The target is a PadR family transcriptional regulator from Bacillota.

Target sequence: MDGHDARKPNAPCVQGRMAKFMEPCLLLLLRGQRSHGYELMERLGDLGFEGTSSDMATLYRTLRQLEDDGMVLSEWEEGSQGPKKRVYELTEDGLILLENWALVIKENRDRLARFLVKYEQ

Starting nanobody, numbered sequentially: QVQLQESGGGLVQAGGSLRLSCAASGSNIFMLKSGWYRQAPGKQRELLASISLAGRTEYADSVKDRFTISRDNAKNTVYLQINSLKPEDTAVYYCNSNIYNFFSGSKDYWGQGTQVTVSS

Backbone model:
């Protein structure tokens, strides 16, 4: 069960923590722009994701979770060449979630900055 | 620890009104889509109203003229105003919410239910 245990952080979850960060990045990339899944993976490169097979699996799982929660919508459309591709877009709910993610990220940035100030003293 | 708790039920005479509340408590949480259901003895649980994070509402036809769902995102609370109550509205009313935790993801929660009893 993923009730987030307040004990020790799980050492094998370092990569899992990157997977959780992918969600707000996907919301950000879909703001005002519809995108295919592998196109999103390419664009995530600017945010530090390398597009490994593990990252691709995490991306599609995350998009499914976001769609189940009503934060994104998807539909099939034909590409200019090749088979139909699934296209994702942000919903109104998704935009509100993104805005709240931005607040959380700003708070965490400030917390980390205070840590480094103390560390460097 | 995330908890979802209903309140505001009770005994009321026909034609009366109640305001039900559903509050989510916990750290780093945000209520997503939420809804109110009811279940009368011997009947299946039925959806009465739902509300999206952005505030878009949907209502069952049986209640759309009398019930109003609303939310207060700052308080992590969803409300159901139930007006012009009839004896057939007697049931246990349940809150359901998809609650998002910024660090662990979303999960569906149900409250324990609150009894509404309408006397003639």
């Amino acid at each position: 069960m993923d009730g987030h245990d307040a004990r020790k952080p799980n050492a094998p979850c370092v990569q899992g923590r990157m997977a959780k960060f992918m969600e707000p990045c996907l919301l950000l990339l879909l703001r005002g722009q519809r995108s295919h899944g592998y196109e999103l993976m390419e664009r995530l490169g600017d945010l530090g994701f390398e597009g490994t097979s593990s990252d691709m699996a995490t991306l599609y799982r995350t998009l499914r979770q976001l769609e189940d929660d009503g934060m994104v919508l998807s539909e099939w459309e034909e590409g200019s060449q090749g088979p139909k591709k699934r296209v994702y877009e942000l919903t109104e709910d998704g935009l509100i979630l993104l805005e709240n993610w931005a607040l959380v990220i700003k708070e965490n940035r400030d917390r980390l900055a205070r840590f480094l100030v103390k560390y460097e003293q | 620890q995330v908890q979802l708790q209903e309140s505001g039920g009770g005994l009321v005479q026909a034609g009366g009104s109640l305001r039900l509340s559903c509050a989510a408590s916990g750290s780093n949480i945000f209520m997503l889509k939420s809804g109110w259901y009811r279940q009368a003895p011997g009947k299946q649980r039925e959806l009465l109203a739902s509300i999206s994070l952005a505030g878009r509402t949907e209502y069952a036809d049986s209640v759309k003229d009398r019930f109003t769902i609303s939310r207060d995102n700052a308080k992590n609370t969803v409300y159901l105003q139930i007006n012009s109550l009839k004896p057939e509205d007697t049931a246990v009313y349940y809150c359901n919410s998809n609650i998002y935790n910024f660090f662990s993801g979303s999960k569906d929660y149900w409250g324990q239910g609150t009894q509404v009893t309408v006397s003639s």

All structures and outcomes here are computed predictions, and none has been measured.

## Mutant 1

Problem: What does N28->L do in the binder's CDR1 loop?

Solution: It brings a large predicted loss. N28 has no stable contact with the target, yet the mutant cannot be placed reliably. The contacts do not explain why.

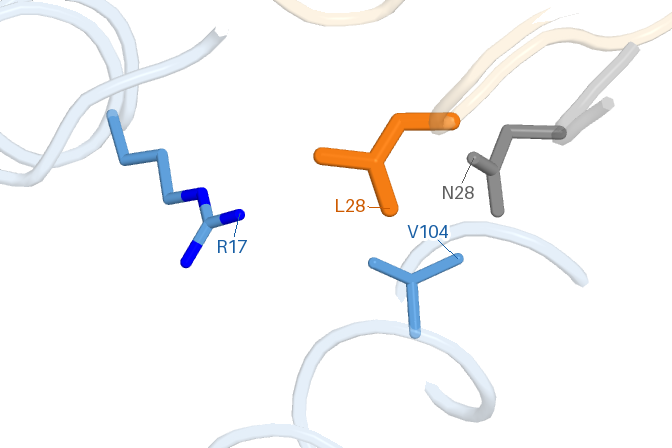
N28->L near target R17 and V104, with the old side chain gray, the new one orange and target residues blue. Here and below, any dashes link polar atoms that lie close in one sampled model; the text counts only contacts that most of the models share.

## Mutant 2

Problem: How does the binder fare with L32->Y in CDR1 and Y100->N in CDR3?

Solution: The predicted loss is large, and the binding position becomes uncertain. L32 originally rests against target D69, while Y100 hydrogen-bonds to target E23 and W101 and packs against them and L97. Asparagine probably cannot span that patch, but either swap could be responsible.

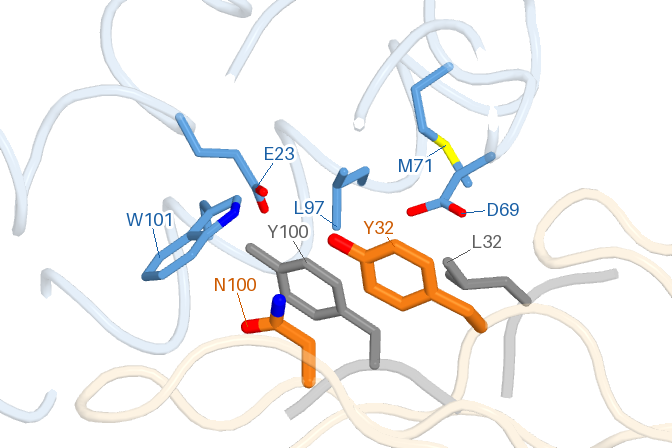
L32->Y and Y100->N with target E23, D69, M71, L97 and W101.

## Mutant 3

Problem: What follows from pairing L53->I in CDR2 with F103->Y in CDR3?

Solution: The prediction is essentially unchanged, so the starting design stays. Binder residue 53 trades target L97 for M71 while keeping D93 and I96. Where F103 only grazes target N108, Y103 hydrogen-bonds to it and, through its backbone, to target K20. Extra hydrogen bonds need not improve a design.

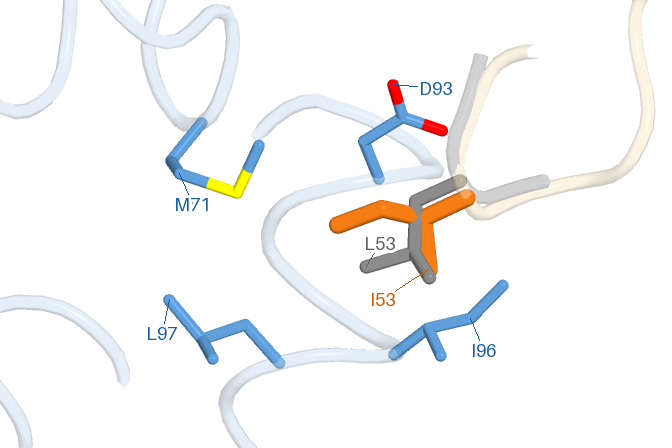
L53->I with target M71, D93, I96 and L97.

## Mutant 4

Problem: Suppose CDR3 takes F102->L. What happens?

Solution: A predicted loss follows. F102 lies against target N100, W101 and V104, whereas the mutant has no dependable placement. This stretch of helix may need the broad face of a ring.

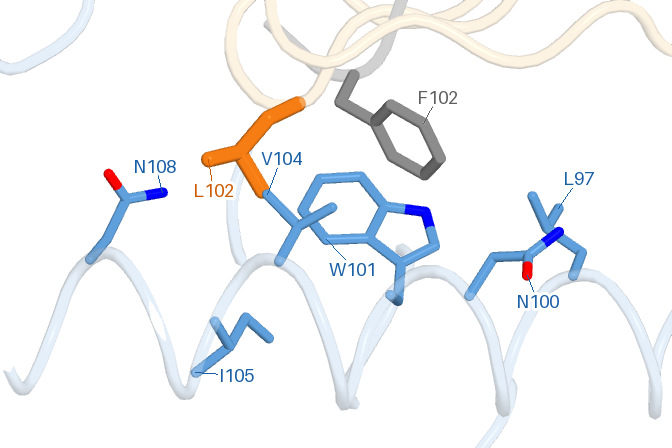
F102->L with target residues including N100, W101 and V104.

## Mutant 5

Problem: What about F103->G, one position along?

Solution: This is a predicted gain and becomes the running best. F103 merely brushes target N108, and glycine makes no lasting contact. Shedding a little-used ring, or freeing the backbone, may help the loop settle.

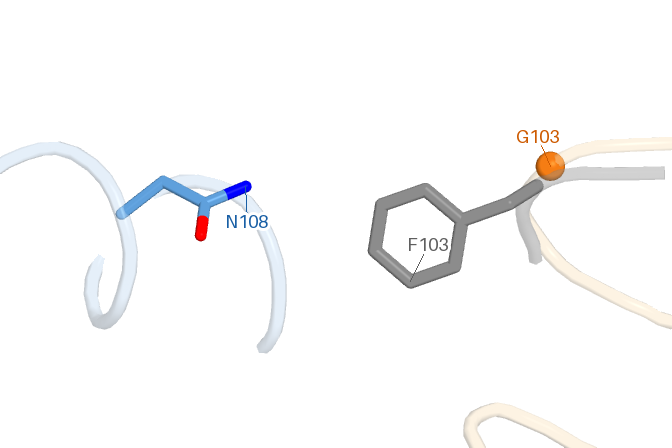
F103->G beside target N108.

## Mutant 6

Problem: With G103 in place, what do F30->L in CDR1 and L53->Y in CDR2 do?

Solution: Together they give a large predicted loss. Binder residue 30 keeps target N100 but loses I96. Y53 retains leucine's packing against target D93, I96 and L97 and adds hydrogen bonds to D93 and N100. Its bulk may be awkward, though this pair cannot separate the swaps.

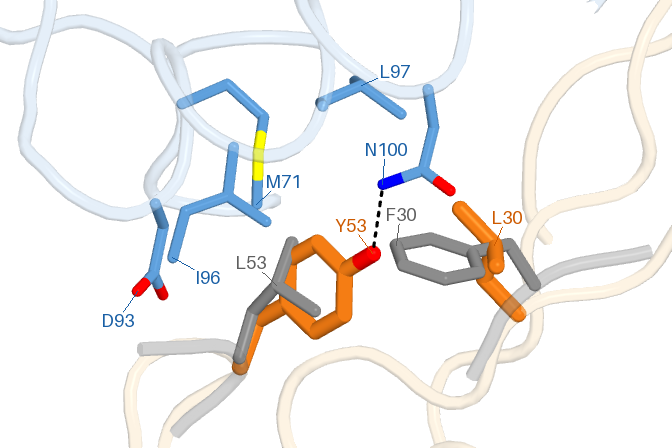
L53->Y and F30->L with target M71, D93, I96, L97 and N100.

## Mutant 7

Problem: How does the running best respond to F102->G?

Solution: It suffers a large predicted loss. Packing against target N100, W101 and V104 dwindles to a faint touch on W101. Hydrogen bonds from binder N98 to target D69 and binder Y100 to target W101 also vanish. Despite some new packing elsewhere, the ring seems needed to steady CDR3.

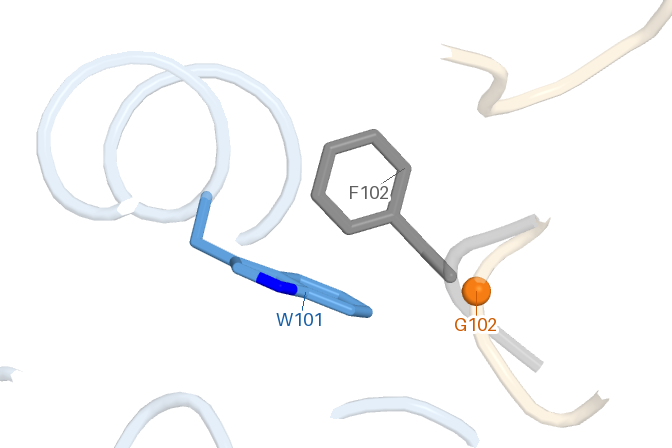
F102->G near target W101, with the old binder overlaid on the new pose.

## Mutant 8

Problem: What comes of exchanging rings with F30->H?

Solution: The result is a predicted loss. F30 lies against target I96 and N100; histidine keeps N100 and hydrogen-bonds to it, but leaves I96. A more polar side chain may suit this site less well.

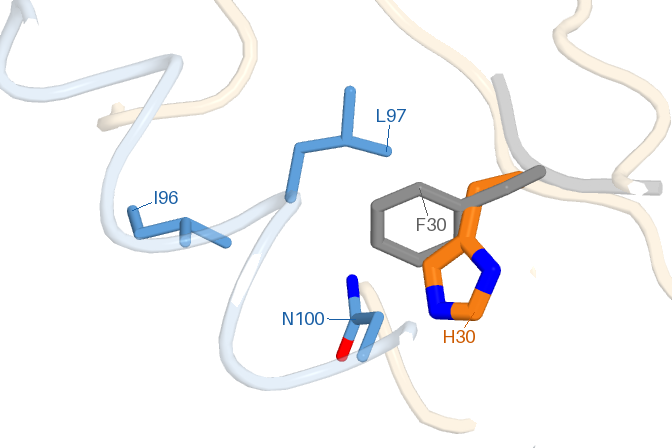
F30->H with target I96, L97 and N100.

## Mutant 9

Problem: Where do K33->R in CDR1 and N98->L in CDR3 lead?

Solution: They yield a predicted gain, and both join the running best. K33 has no regular partner, while R33 just reaches target D68 and D69. Binder residue 98 exchanges a hydrogen bond to target D69 for packing against it. Arginine's reach toward acidic residues or leucine's fit could be responsible.

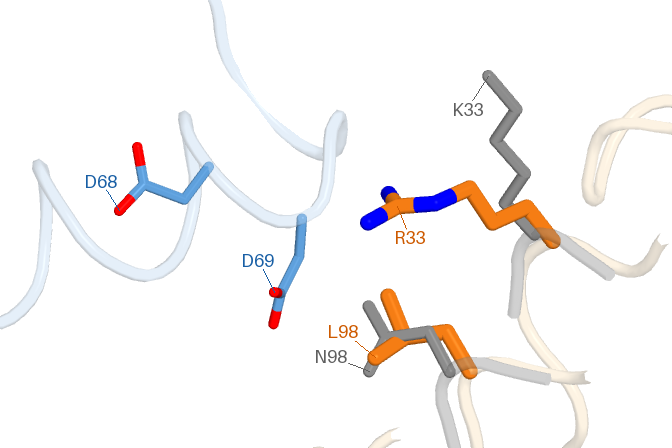
N98->L and K33->R with target D68 and D69.

## Mutant 10

Problem: What does L53->F do on its own?

Solution: It causes a large predicted loss. Both side chains meet target D93, I96 and L97, but binder F30 now loses target I96, and binder F102 loses target N100. The ring may push neighbouring loops out of place, which would also fit the earlier tyrosine mutant.

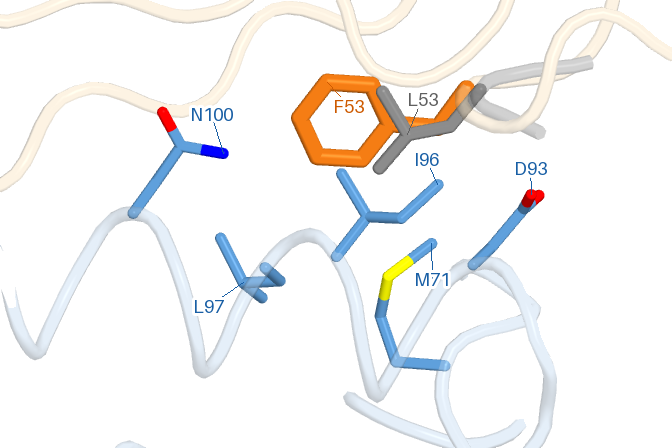
L53->F with target M71, D93, I96, L97 and N100.

## Mutant 11

Problem: What if S52->W in CDR2 accompanies F102->L?

Solution: The pair shows a predicted loss. Tryptophan, like serine, only skims target D93. L102 holds target W101 and V104 but gives up L97 and N100. Reduced coverage is a plausible cause, although W52 may contribute.

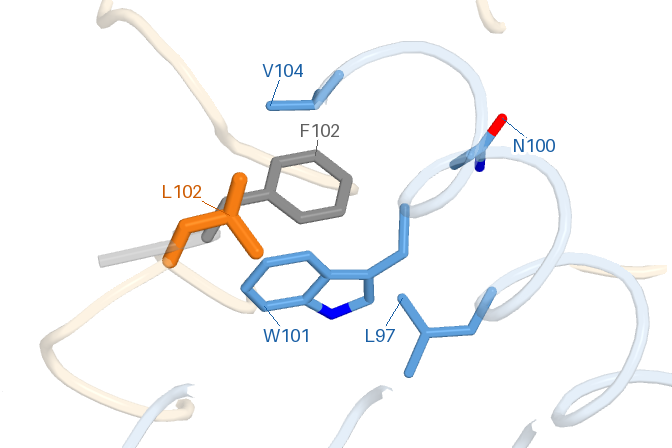
F102->L with target L97, N100, W101 and V104.

## Mutant 12

Problem: How does F30->H fare now that the binder carries R33 and L98?

Solution: Again there is a predicted loss. Histidine once more gives up target I96 and hydrogen-bonds to N100, so the same trade appears unfavorable in both backgrounds.

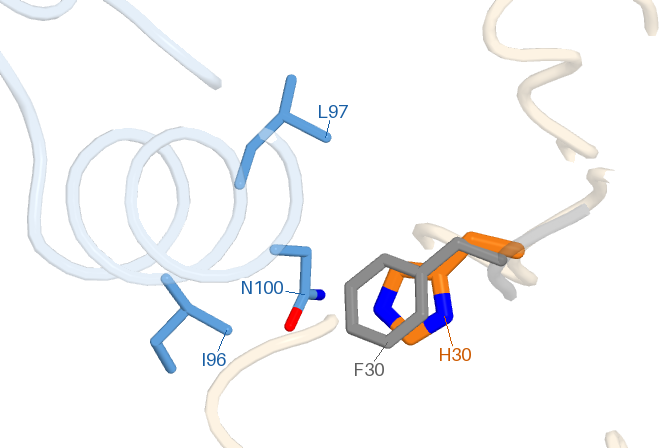
F30->H beside target I96, L97 and N100.

## Mutant 13

Problem: And what of F30->L alone?

Solution: A predicted gain makes this the running best. L30 keeps target N100 and releases I96, while binder S52 gains a hydrogen bond to target D93. Losing I96 therefore cannot by itself explain histidine's result; a smaller nonpolar side chain may simply seat better. In hindsight, L53->Y is the likelier culprit in mutant 6, though the background differs.

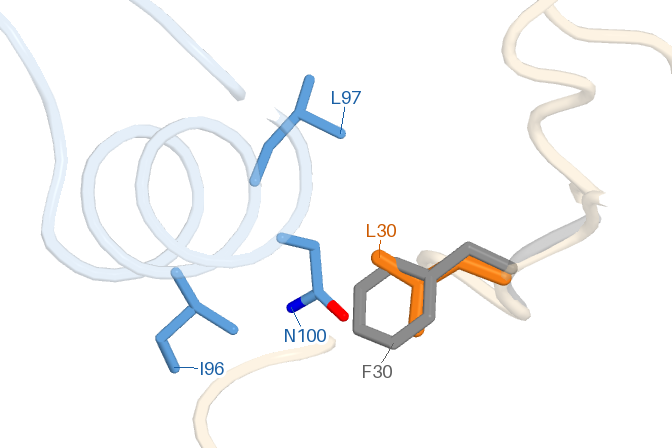
F30->L with target I96, L97 and N100.

## Mutant 14

Problem: What happens with L32->N and F102->N together?

Solution: A large predicted loss results. N32 replaces leucine's packing against target D69 with a hydrogen bond to its backbone. N102 scarcely reaches target W101, where phenylalanine covers L97, N100, W101 and V104. Losing that nonpolar cover probably matters, but neither swap is isolated.

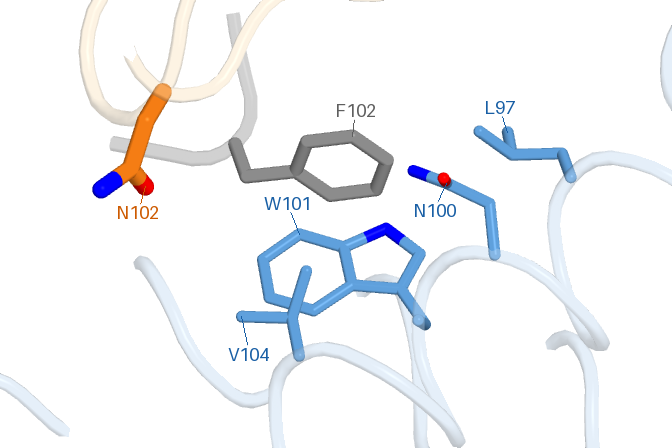
F102->N with target L97, N100, W101 and V104.

## Mutant 15

Problem: How does R56->G in CDR2 combine with F102->L?

Solution: The combination is a large predicted loss. Glycine removes R56's salt bridge to target D93, and binder S52 loses its hydrogen bond there too. L102 again drops target L97 and N100. The setback exceeds those of the other F102->L mutants, suggesting that the polar contacts around D93 matter.

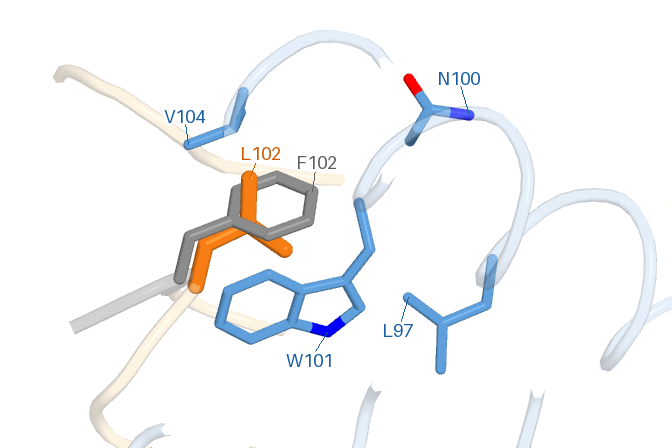
F102->L beside target L97, N100, W101 and V104.

## Mutant 16

Problem: What do R33->Y in CDR1 and G105->Y in CDR3 bring?

Solution: They bring a predicted loss. R33 by now hydrogen-bonds to the backbone of target D68 and D69; Y33 instead lies against target M71 and D93 and hydrogen-bonds to D93. Y105 grazes target Q65, where glycine has no partner, and binder F102 loses target L97. Arginine's backbone bonds may be worth more than their replacements, but either swap could be at fault.

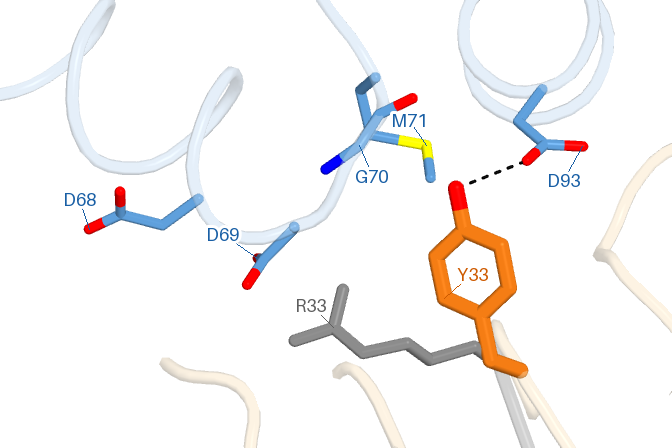
R33->Y with target D68, D69, G70, M71 and D93.

## What this target wants

The best design overall carries F30->L, K33->R, N98->L and F103->G. It is a large predicted gain over the start, with a confidently modelled interface.

Final sequence: QVQLQESGGGLVQAGGSLRLSCAASGSNILMLRSGWYRQAPGKQRELLASISLAGRTEYADSVKDRFTISRDNAKNTVYLQINSLKPEDTAVYYCNSLIYNFGSGSKDYWGQGTQVTVSS

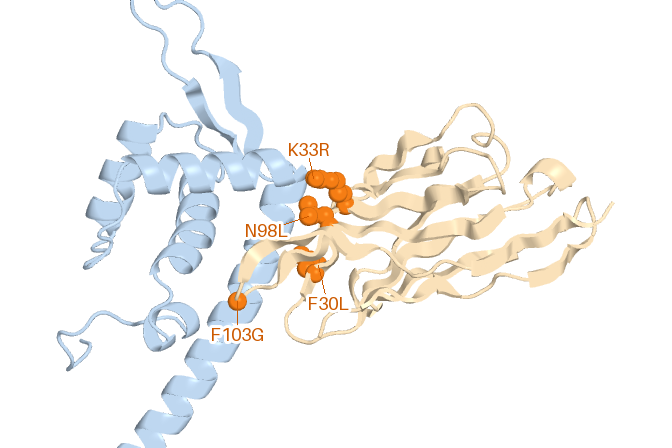
The final complex, with the target pale blue, the binder pale orange and side chains that differ from the start as orange spheres.

The predictions favor well-fitted nonpolar cover along the target helix bearing I96, L97, N100, W101 and V104. Binder F102 has the strongest support, since every mutant replacing it fares worse. Beside it, Y100 supplies both a ring and hydrogen bonds to target E23 and W101. At binder position 30, leucine is preferred to phenylalanine or histidine. Position 53 suits leucine, and perhaps isoleucine, while 103 does better as glycine than as phenylalanine.

Around the target's acidic residues, the favored design combines polar partners with packing. Binder R56, S52 and the backbone of A54 engage target D93. Binder R33 bonds to the backbone of target D68 and D69, while binder S106 hydrogen-bonds to D69 and L32 and L98 rest against it. R33 and L98 earn their place only as a pair.

The predictions argue against shrinking binder F102, placing a ring at 53 or putting leucine at 28, and, less certainly, against replacing Y100, R56 or R33. A new hydrogen bond alone is no reason to keep a swap, especially when it costs existing packing.